Nanobody design against an Enterobacterales zinc ribbon-containing protein

A leucine lodged between a proline and a cysteine marks this site on the zinc ribbon-containing protein of Enterobacterales. Its loop lies near short strands and a helix bearing both acidic and basic side chains. Nothing was tested at the bench, so all structures and effects on binding are model predictions.

Target sequence: MDKVAQYYRELLASLSQQLEQGERNIDTLVEDARQRLLATGDLTPAEVENVTRAVRRDLEEFARSYDESRAQDTDSVFTRMIKESLWQELADITDKTQLEWQEVFKDVNHHGVYSSGEVVGLGNLVCERCHHSLAFYTPETLPLCPECGFDQFQRRPFQ

Starting nanobody: QVQLVESGGGLVQTGGSLRLSCAASGRTSGIAIMGWFRQAPGKEREFVSSINWADGEAFYANSVKGRFTISRDNAKNTVYLQMNSLKAEDTAVYYCAAIQLLAGGGPGDGVKKYWGQGTQVTVSS

A model of the two together, with the target as the first chain:
Amino acid sequence: MDKVAQYYRELLASLSQQLEQGERNIDTLVEDARQRLLATGDLTPAEVENVTRAVRRDLEEFARSYDESRAQDTDSVFTRMIKESLWQELADITDKTQLEWQEVFKDVNHHGVYSSGEVVGLGNLVCERCHHSLAFYTPETLPLCPECGFDQFQRRPFQ
Amino acid sequence: QVQLVESGGGLVQTGGSLRLSCAASGRTSGIAIMGWFRQAPGKEREFVSSINWADGEAFYANSVKGRFTISRDNAKNTVYLQMNSLKAEDTAVYYCAAIQLLAGGGPGDGVKKYWGQGTQVTVSS
Repeated sequence: MDKVAQYYRELLASLSQQLEQGERNIDTLVEDARQRLLATGDLTPAEVENVTRAVRRDLEEFARSYDESRAQDTDSVFTRMIKESLWQELADITDKTQLEWQEVFKDVNHHGVYSSGEVVGLGNLVCERCHHSLAFYTPETLPLCPECGFDQFQRRPFQ
Repeated sequence: QVQLVESGGGLVQTGGSLRLSCAASGRTSGIAIMGWFRQAPGKEREFVSSINWADGEAFYANSVKGRFTISRDNAKNTVYLQMNSLKAEDTAVYYCAAIQLLAGGGPGDGVKKYWGQGTQVTVSS
């Protein structure tokens, strides 16, 4: 397991604990994490940016998908997949603390394009050239599209 | 700021083998992916194979699966393409590509792509 994926998992656990304790300012959460990762000396500045950006964007996707799954009151692919993943603890915290994700992400309507080489830990990503779909539930490097080699992806909702 | 130099191309008979190499030099910190593309005359450049640098996960176009193997040597910043059971349709210029993570970029600015000059592979009957 590479060190970026390991730090991603540790960062998510730390952010989950801070959310459980009542922190709701995403910029504070992310900046604290950035400083801690830089202080370790284990990651380059580019790697730190990759991990912190990935976790922030994946939390946004979690928040969106989790709210959608509650509103639909159905057993979705998202709901089944997160039960066996690193995301289950955050789902439990969300329910336990009655966390309102709108307090955390109140000003984000993210239309992000993802580039190969970035880390993704949660998301359904579709190649912009050939529309091949990749699904992520653990932190992995976004590859060049396996079908056509293109390096740009759009996020799509889970089904 | 990354330079890619391919080597190992040449003329080979159908059924033969070649091994391509691509060495990355310059400011190579942050390379996340290296891979190979090819372009035959009159055709668009097409994906051949790639390897994720950190974990070594490899990907292959369907046309080369089972015949080509990509590998890496992290110490030398070098990627290899072992091409076996070569066919006439494998004739092309083969290009190395690399993806590098950069600090301090905005959306879409945090990643840069590089290409080598290409090496000719010719498979004769």

Numbering runs sequentially along each chain, without an antibody scheme. Mutations were always in the binder, and each candidate was built on and compared with the best design so far.

The first candidate, p.Val111Ile, enlarged a CDR3 residue resting on target Ser115. It was predicted to be tolerated, without gain, and was not kept. Isoleucine met target Glu118 instead, while binder Ala32 and Ile33 left target Gly117, suggesting an even trade.

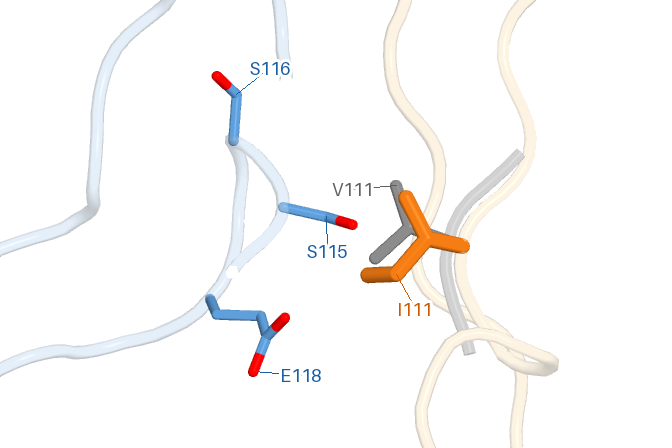
Close-up of p.Val111Ile beside target Ser115, Ser116 and Glu118, with the old side chain gray, the new one orange and target residues blue. Dashes in these pictures mark polar contacts in a single prediction; some don't hold up in repeat predictions, and the text doesn't count them.

In p.Ser50Ala/p.Leu101Trp, the CDR2 serine had grazed target Leu144, and the CDR3 leucine had lain against target Asn50 and Gly117. The modelled interface deteriorated sharply. No reliable binding arrangement emerged; tryptophan may have been too bulky, but the serine's loss could also have mattered.

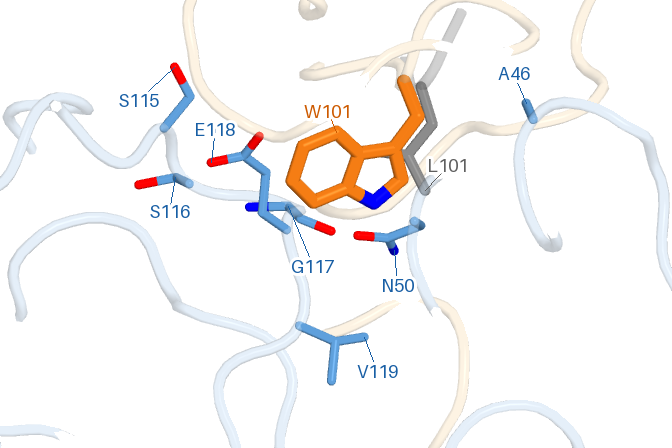
The p.Leu101Trp variant overlaid on the earlier pose, near target Asn50 and Gly117.

The CDR2 mutation p.Ala54Leu replaced an alanine touching target Asp2. The modelled interface held level, and alanine stayed. Leucine also reached target Val4, apparently too peripheral a contact to help.

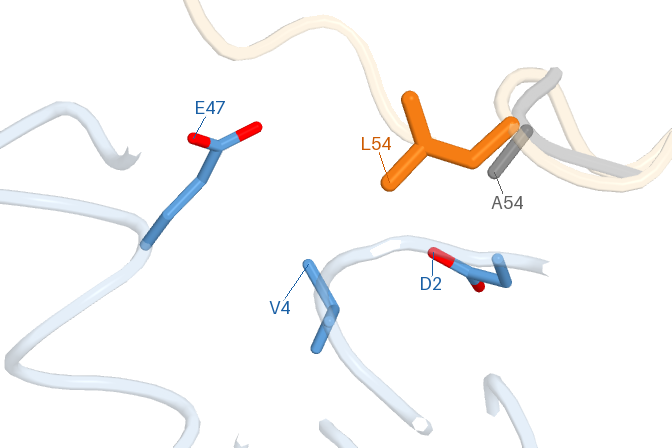
Position 54 in p.Ala54Leu, with target Asp2, Val4 and Glu47.

Next, p.Ala58Thr/p.Ala103Gly changed a CDR2 residue with no lasting target contact and a CDR3 residue seated on target Pro45 and Ala46. The pair was predicted to be neutral and was set aside. Thr58 found no partner, Gly103 only brushed Ala46, and binder Gly104 lost its backbone hydrogen bond to target Glu49. The contacts did not explain why this cost so little.

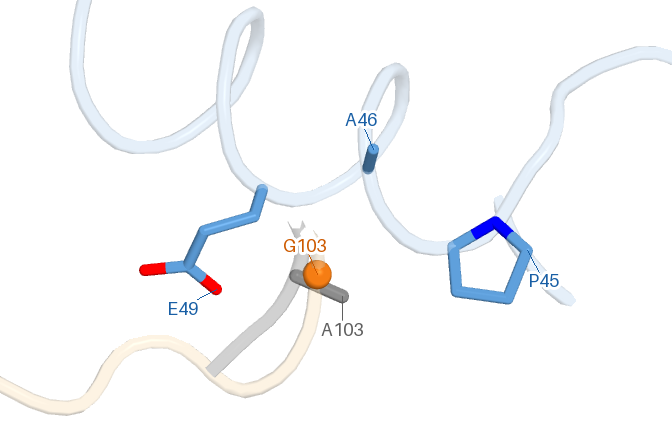
The p.Ala103Gly site beside target Pro45, Ala46 and Glu49.

With p.Ile33His came a change to the CDR1 residue nestled among target Ser116, Gly117, Thr141, Pro143 and Leu144. It was predicted to be severely damaging. The binder could no longer be placed with confidence, probably because a flat, polar ring fitted poorly where a branched hydrocarbon had sat.

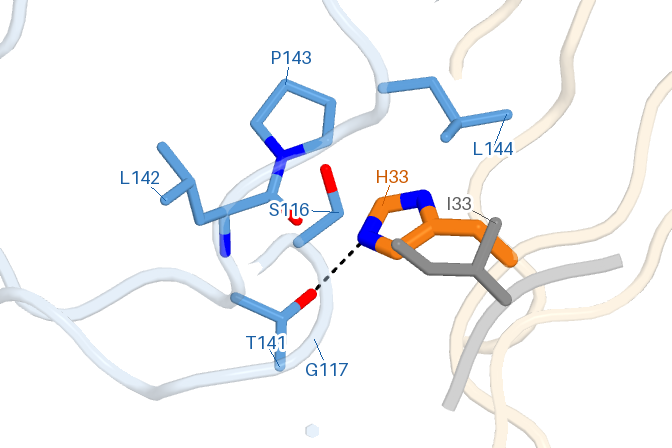
Close-up of p.Ile33His among target Ser116, Gly117, Thr141, Pro143 and Leu144.

The candidate p.Ala54Pro/p.Asp55Ser altered neighbours facing target Asp2: alanine had touched it, and aspartate had held a like charge nearby. The modelled interface improved, making this the best design so far. Both new residues made only light contact, while binder Asn52 gained target Pro143 and binder Leu101 gained target Glu47. Relief of repulsion was plausible, as was stiffening of CDR2 by proline, but neither mutation was tried alone.

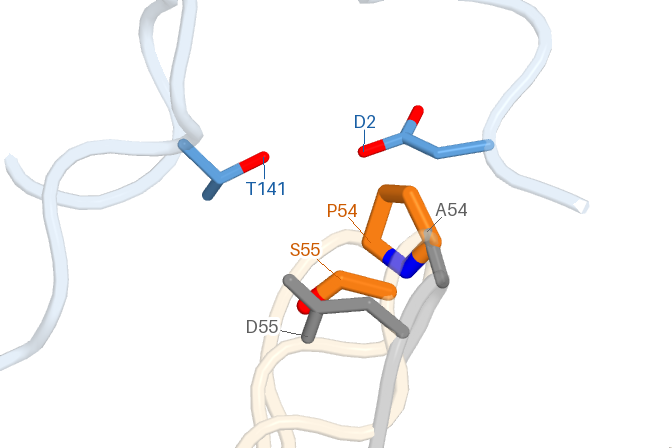
The p.Ala54Pro/p.Asp55Ser pair with target Asp2 and Thr141.

In CDR3, p.Pro107Ser removed a proline that had no persistent target partner. It was predicted to be tolerated but brought no advance and was dropped. Serine found no partner either, which probably explained the indifference.

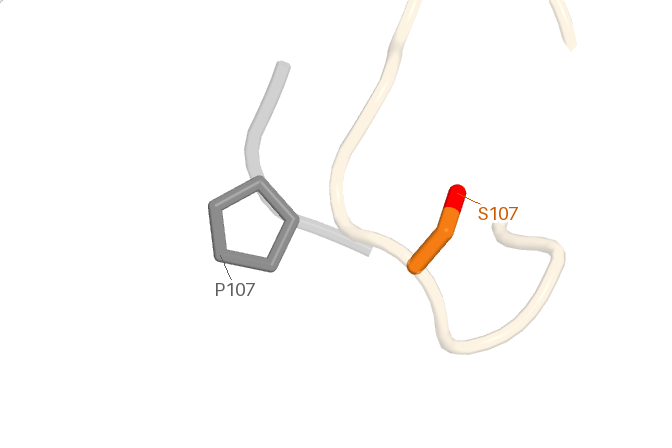
Close-up of p.Pro107Ser, with the old binder laid onto the new pose and no target residue near enough to draw.

Then p.Ile33His/p.Gly110Gln combined replacement of the isoleucine between target Gly117 and Leu144 with that of a CDR3 glycine skimming target Arg53. Again the modelled interface deteriorated greatly. No trustworthy pose remained, as with histidine alone, so glutamine's effect could not be read.

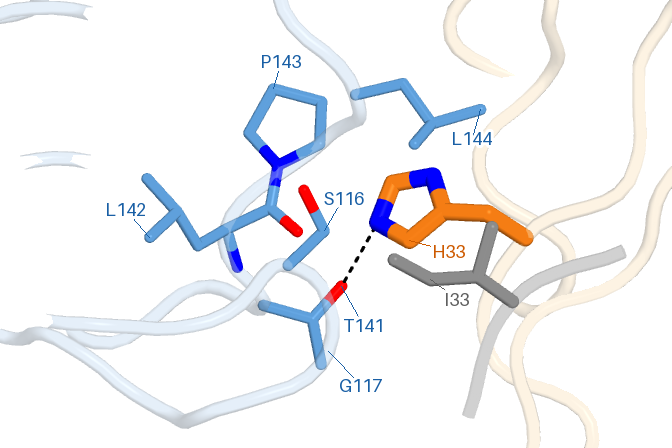
The p.Ile33His site with target Ser116, Gly117 and Thr141 through Leu144.

The mutation p.Gly30Ser added a side chain to a CDR1 position without regular target contact. It was predicted to be advantageous and joined the best design so far. Serine hydrogen-bonded to target Thr44, likely providing a small polar anchor just before the helix.

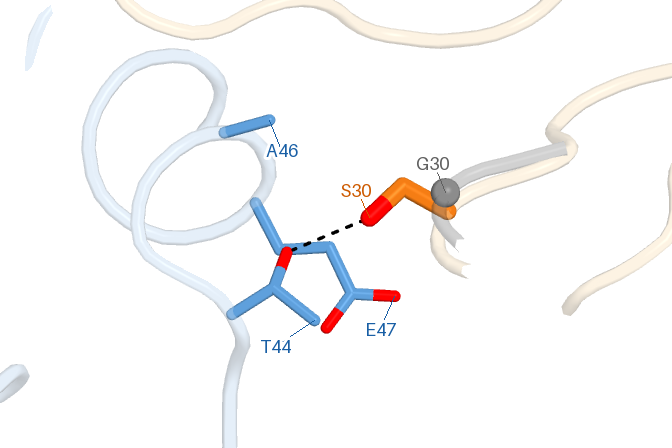
Position 30 in p.Gly30Ser, near target Thr44, Ala46 and Glu47.

Within CDR3, p.Gln100Glu/p.Ala103Val changed a glutamine lacking stable target contact and the alanine on target Pro45 and Ala46. The modelled interface improved, and both were carried forward. Glu100 remained unengaged, Val103 kept alanine's partners, and binder Pro107 gained target His111. Valine may have covered that nonpolar patch more fully, though a contribution from glutamate could not be excluded.

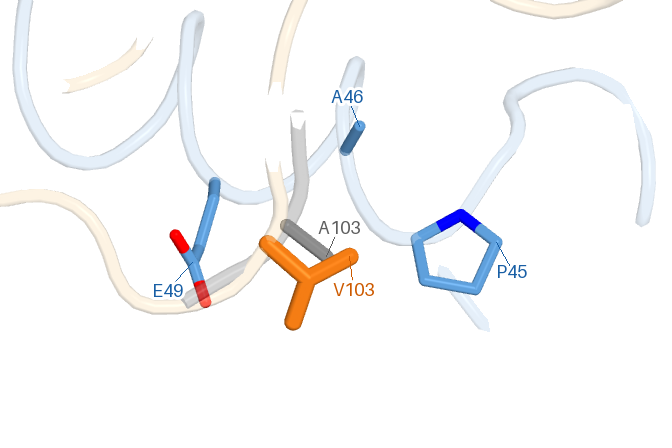
Close-up of p.Ala103Val with target Pro45, Ala46 and Glu49.

Taken alone, p.Ser50Arg replaced the serine just within reach of target Leu144. The prediction was heavily damaging. No dependable pose was found, suggesting that a long, charged side chain could not be housed against this nonpolar loop.

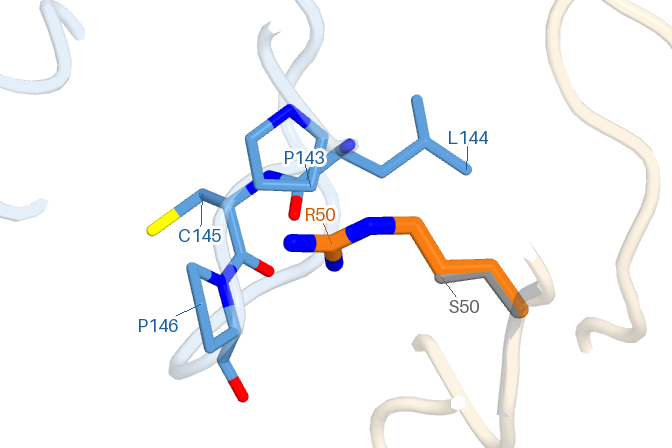
The p.Ser50Arg variant overlaid on the earlier pose, beside target Pro143, Leu144, Cys145 and Pro146.

In p.Ile33Asp/p.Val103Ala, the isoleucine had bridged target Gly117 and Leu144, and the valine had covered target Pro45 and Ala46. The modelled interface deteriorated drastically. The binder's placement became uncertain. Since alanine had served at position 103 earlier, burying aspartate's charge was the likelier cause.

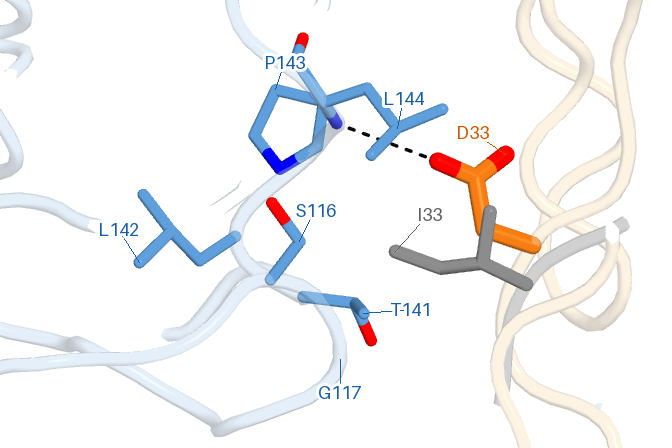
The p.Ile33Asp site among target Ser116, Gly117, Thr141, Pro143 and Leu144.

An aromatic substitution, p.Ile33Tyr, took the same isoleucine from its seat by target Gly117, Pro143 and Leu144. It was predicted to be highly damaging. Tyrosine made no consistent contact, binder Ala32 and Phe47 left target Gly117 and Pro146 respectively, and binder Asn52 lost its hydrogen bond to the target Thr141 backbone. Together with histidine and aspartate, this suggested a need for both compact shape and nonpolar character.

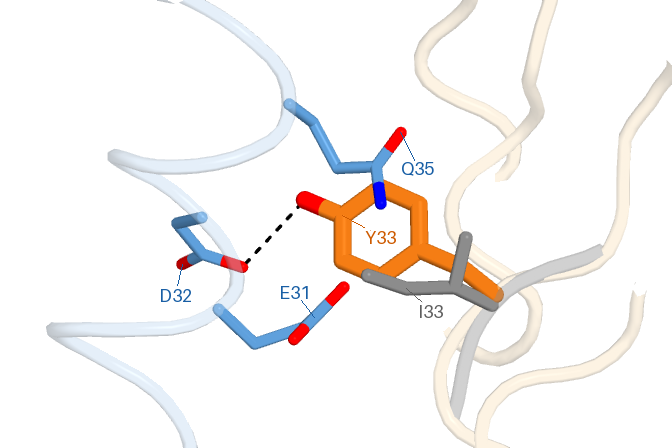
Close-up of p.Ile33Tyr, with the old binder laid onto the new pose and target Glu31, Asp32 and Gln35 drawn.

The pair p.Ser55His/p.Ile99Thr changed a serine grazing target Asp2 and a CDR3 isoleucine lightly touching target Ser116, Gly117 and Leu144. The modelled interface deteriorated, though less steeply. Histidine hydrogen-bonded to Asp2, but threonine no longer reached Leu144. Binder Ile33, Phe47 and Pro54 also lost target Thr141, Leu144 and Asp2, respectively. Looser nonpolar packing may have outweighed the new bond, although neither mutation was isolated.

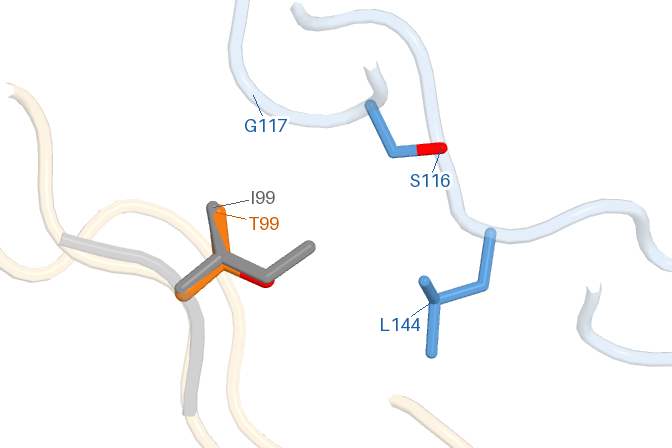
Position 99 in p.Ile99Thr, with target Ser116, Gly117 and Leu144.

With p.Leu102Gln/p.Gly110Arg, CDR3 lost a leucine brushing target Ala46 and Glu49 and the glycine near target Arg53. The modelled interface was essentially unchanged, and neither was retained. Glutamine kept those faint contacts. Arginine formed a salt bridge with target Glu118 but approached target Arg53 and Arg57, while binder Gly105 lost its backbone hydrogen bond to Arg53. Gains and losses probably cancelled.

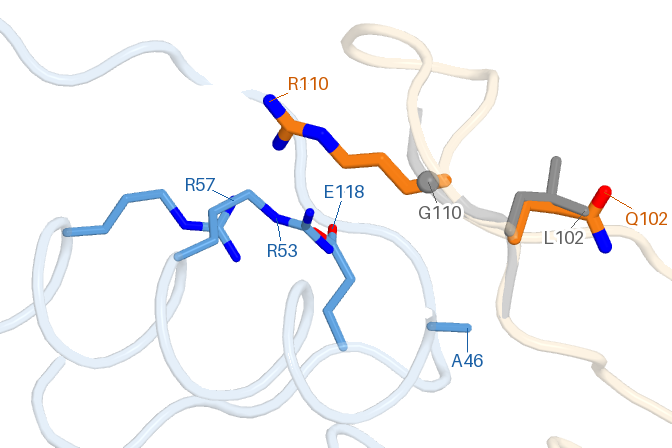
The p.Leu102Gln/p.Gly110Arg pair with target Ala46, Arg53, Arg57 and Glu118.

In p.Ser50Phe/p.Gly108Asn, the serine had bordered target Leu144, and the CDR3 glycine had made backbone hydrogen bonds to target Ser115 and Glu118. The combination was predicted to be strongly damaging. Phenylalanine met target Pro143 and Leu144, but asparagine merely grazed target Val113, and binder Ile33 and Phe37 lost contacts. The ring may have wedged the surfaces apart, or asparagine may have distorted the loop.

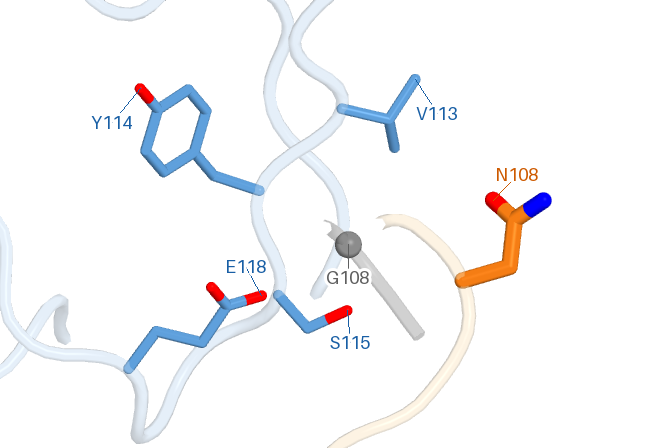
Close-up of p.Gly108Asn with target Val113, Tyr114, Ser115 and Glu118.

The best design overall carried p.Gly30Ser/p.Ala54Pro/p.Asp55Ser/p.Gln100Glu/p.Ala103Val. Its modelled interface was confidently placed and greatly improved over the start.

Final nanobody: QVQLVESGGGLVQTGGSLRLSCAASGRTSSIAIMGWFRQAPGKEREFVSSINWPSGEAFYANSVKGRFTISRDNAKNTVYLQMNSLKAEDTAVYYCAAIELLVGGGPGDGVKKYWGQGTQVTVSS

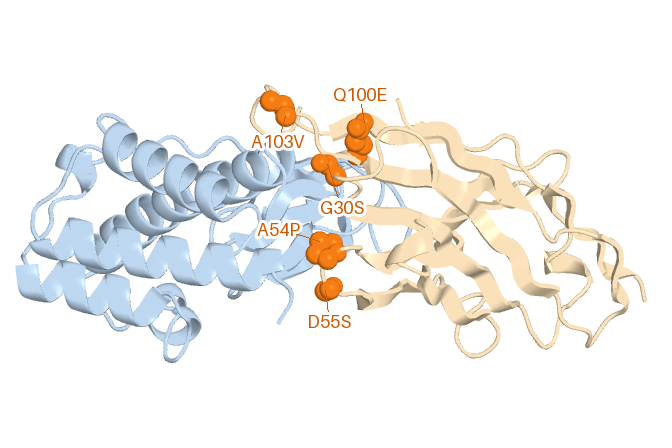
The whole final complex, with the target pale blue, the binder pale orange and side chains differing from the start as orange spheres.

The predictions favored a nonpolar core around target Pro143, Leu144 and Pro146, built from binder Ile33, Phe37, Phe47 and Phe59. They favored isoleucine at 33 over polar, charged or aromatic replacements. Serine was the safest choice at binder position 50, as were Ile99, Leu101 and Gly108, although those three were changed only in pairs.

Around that core, the favored design placed binder Ser30 at target Thr44, Val103 on target Pro45 and Ala46, and uncharged Pro54 and Ser55 by target Asp2. It kept hydrogen bonds from binder Asn52 and the CDR3 glycines, plus a salt bridge between binder Lys113 and target Asp151. The predictions argued against crowding or burying charge beside target Leu144, and showed no net reward for a candidate placing arginine near target Arg53 and Arg57.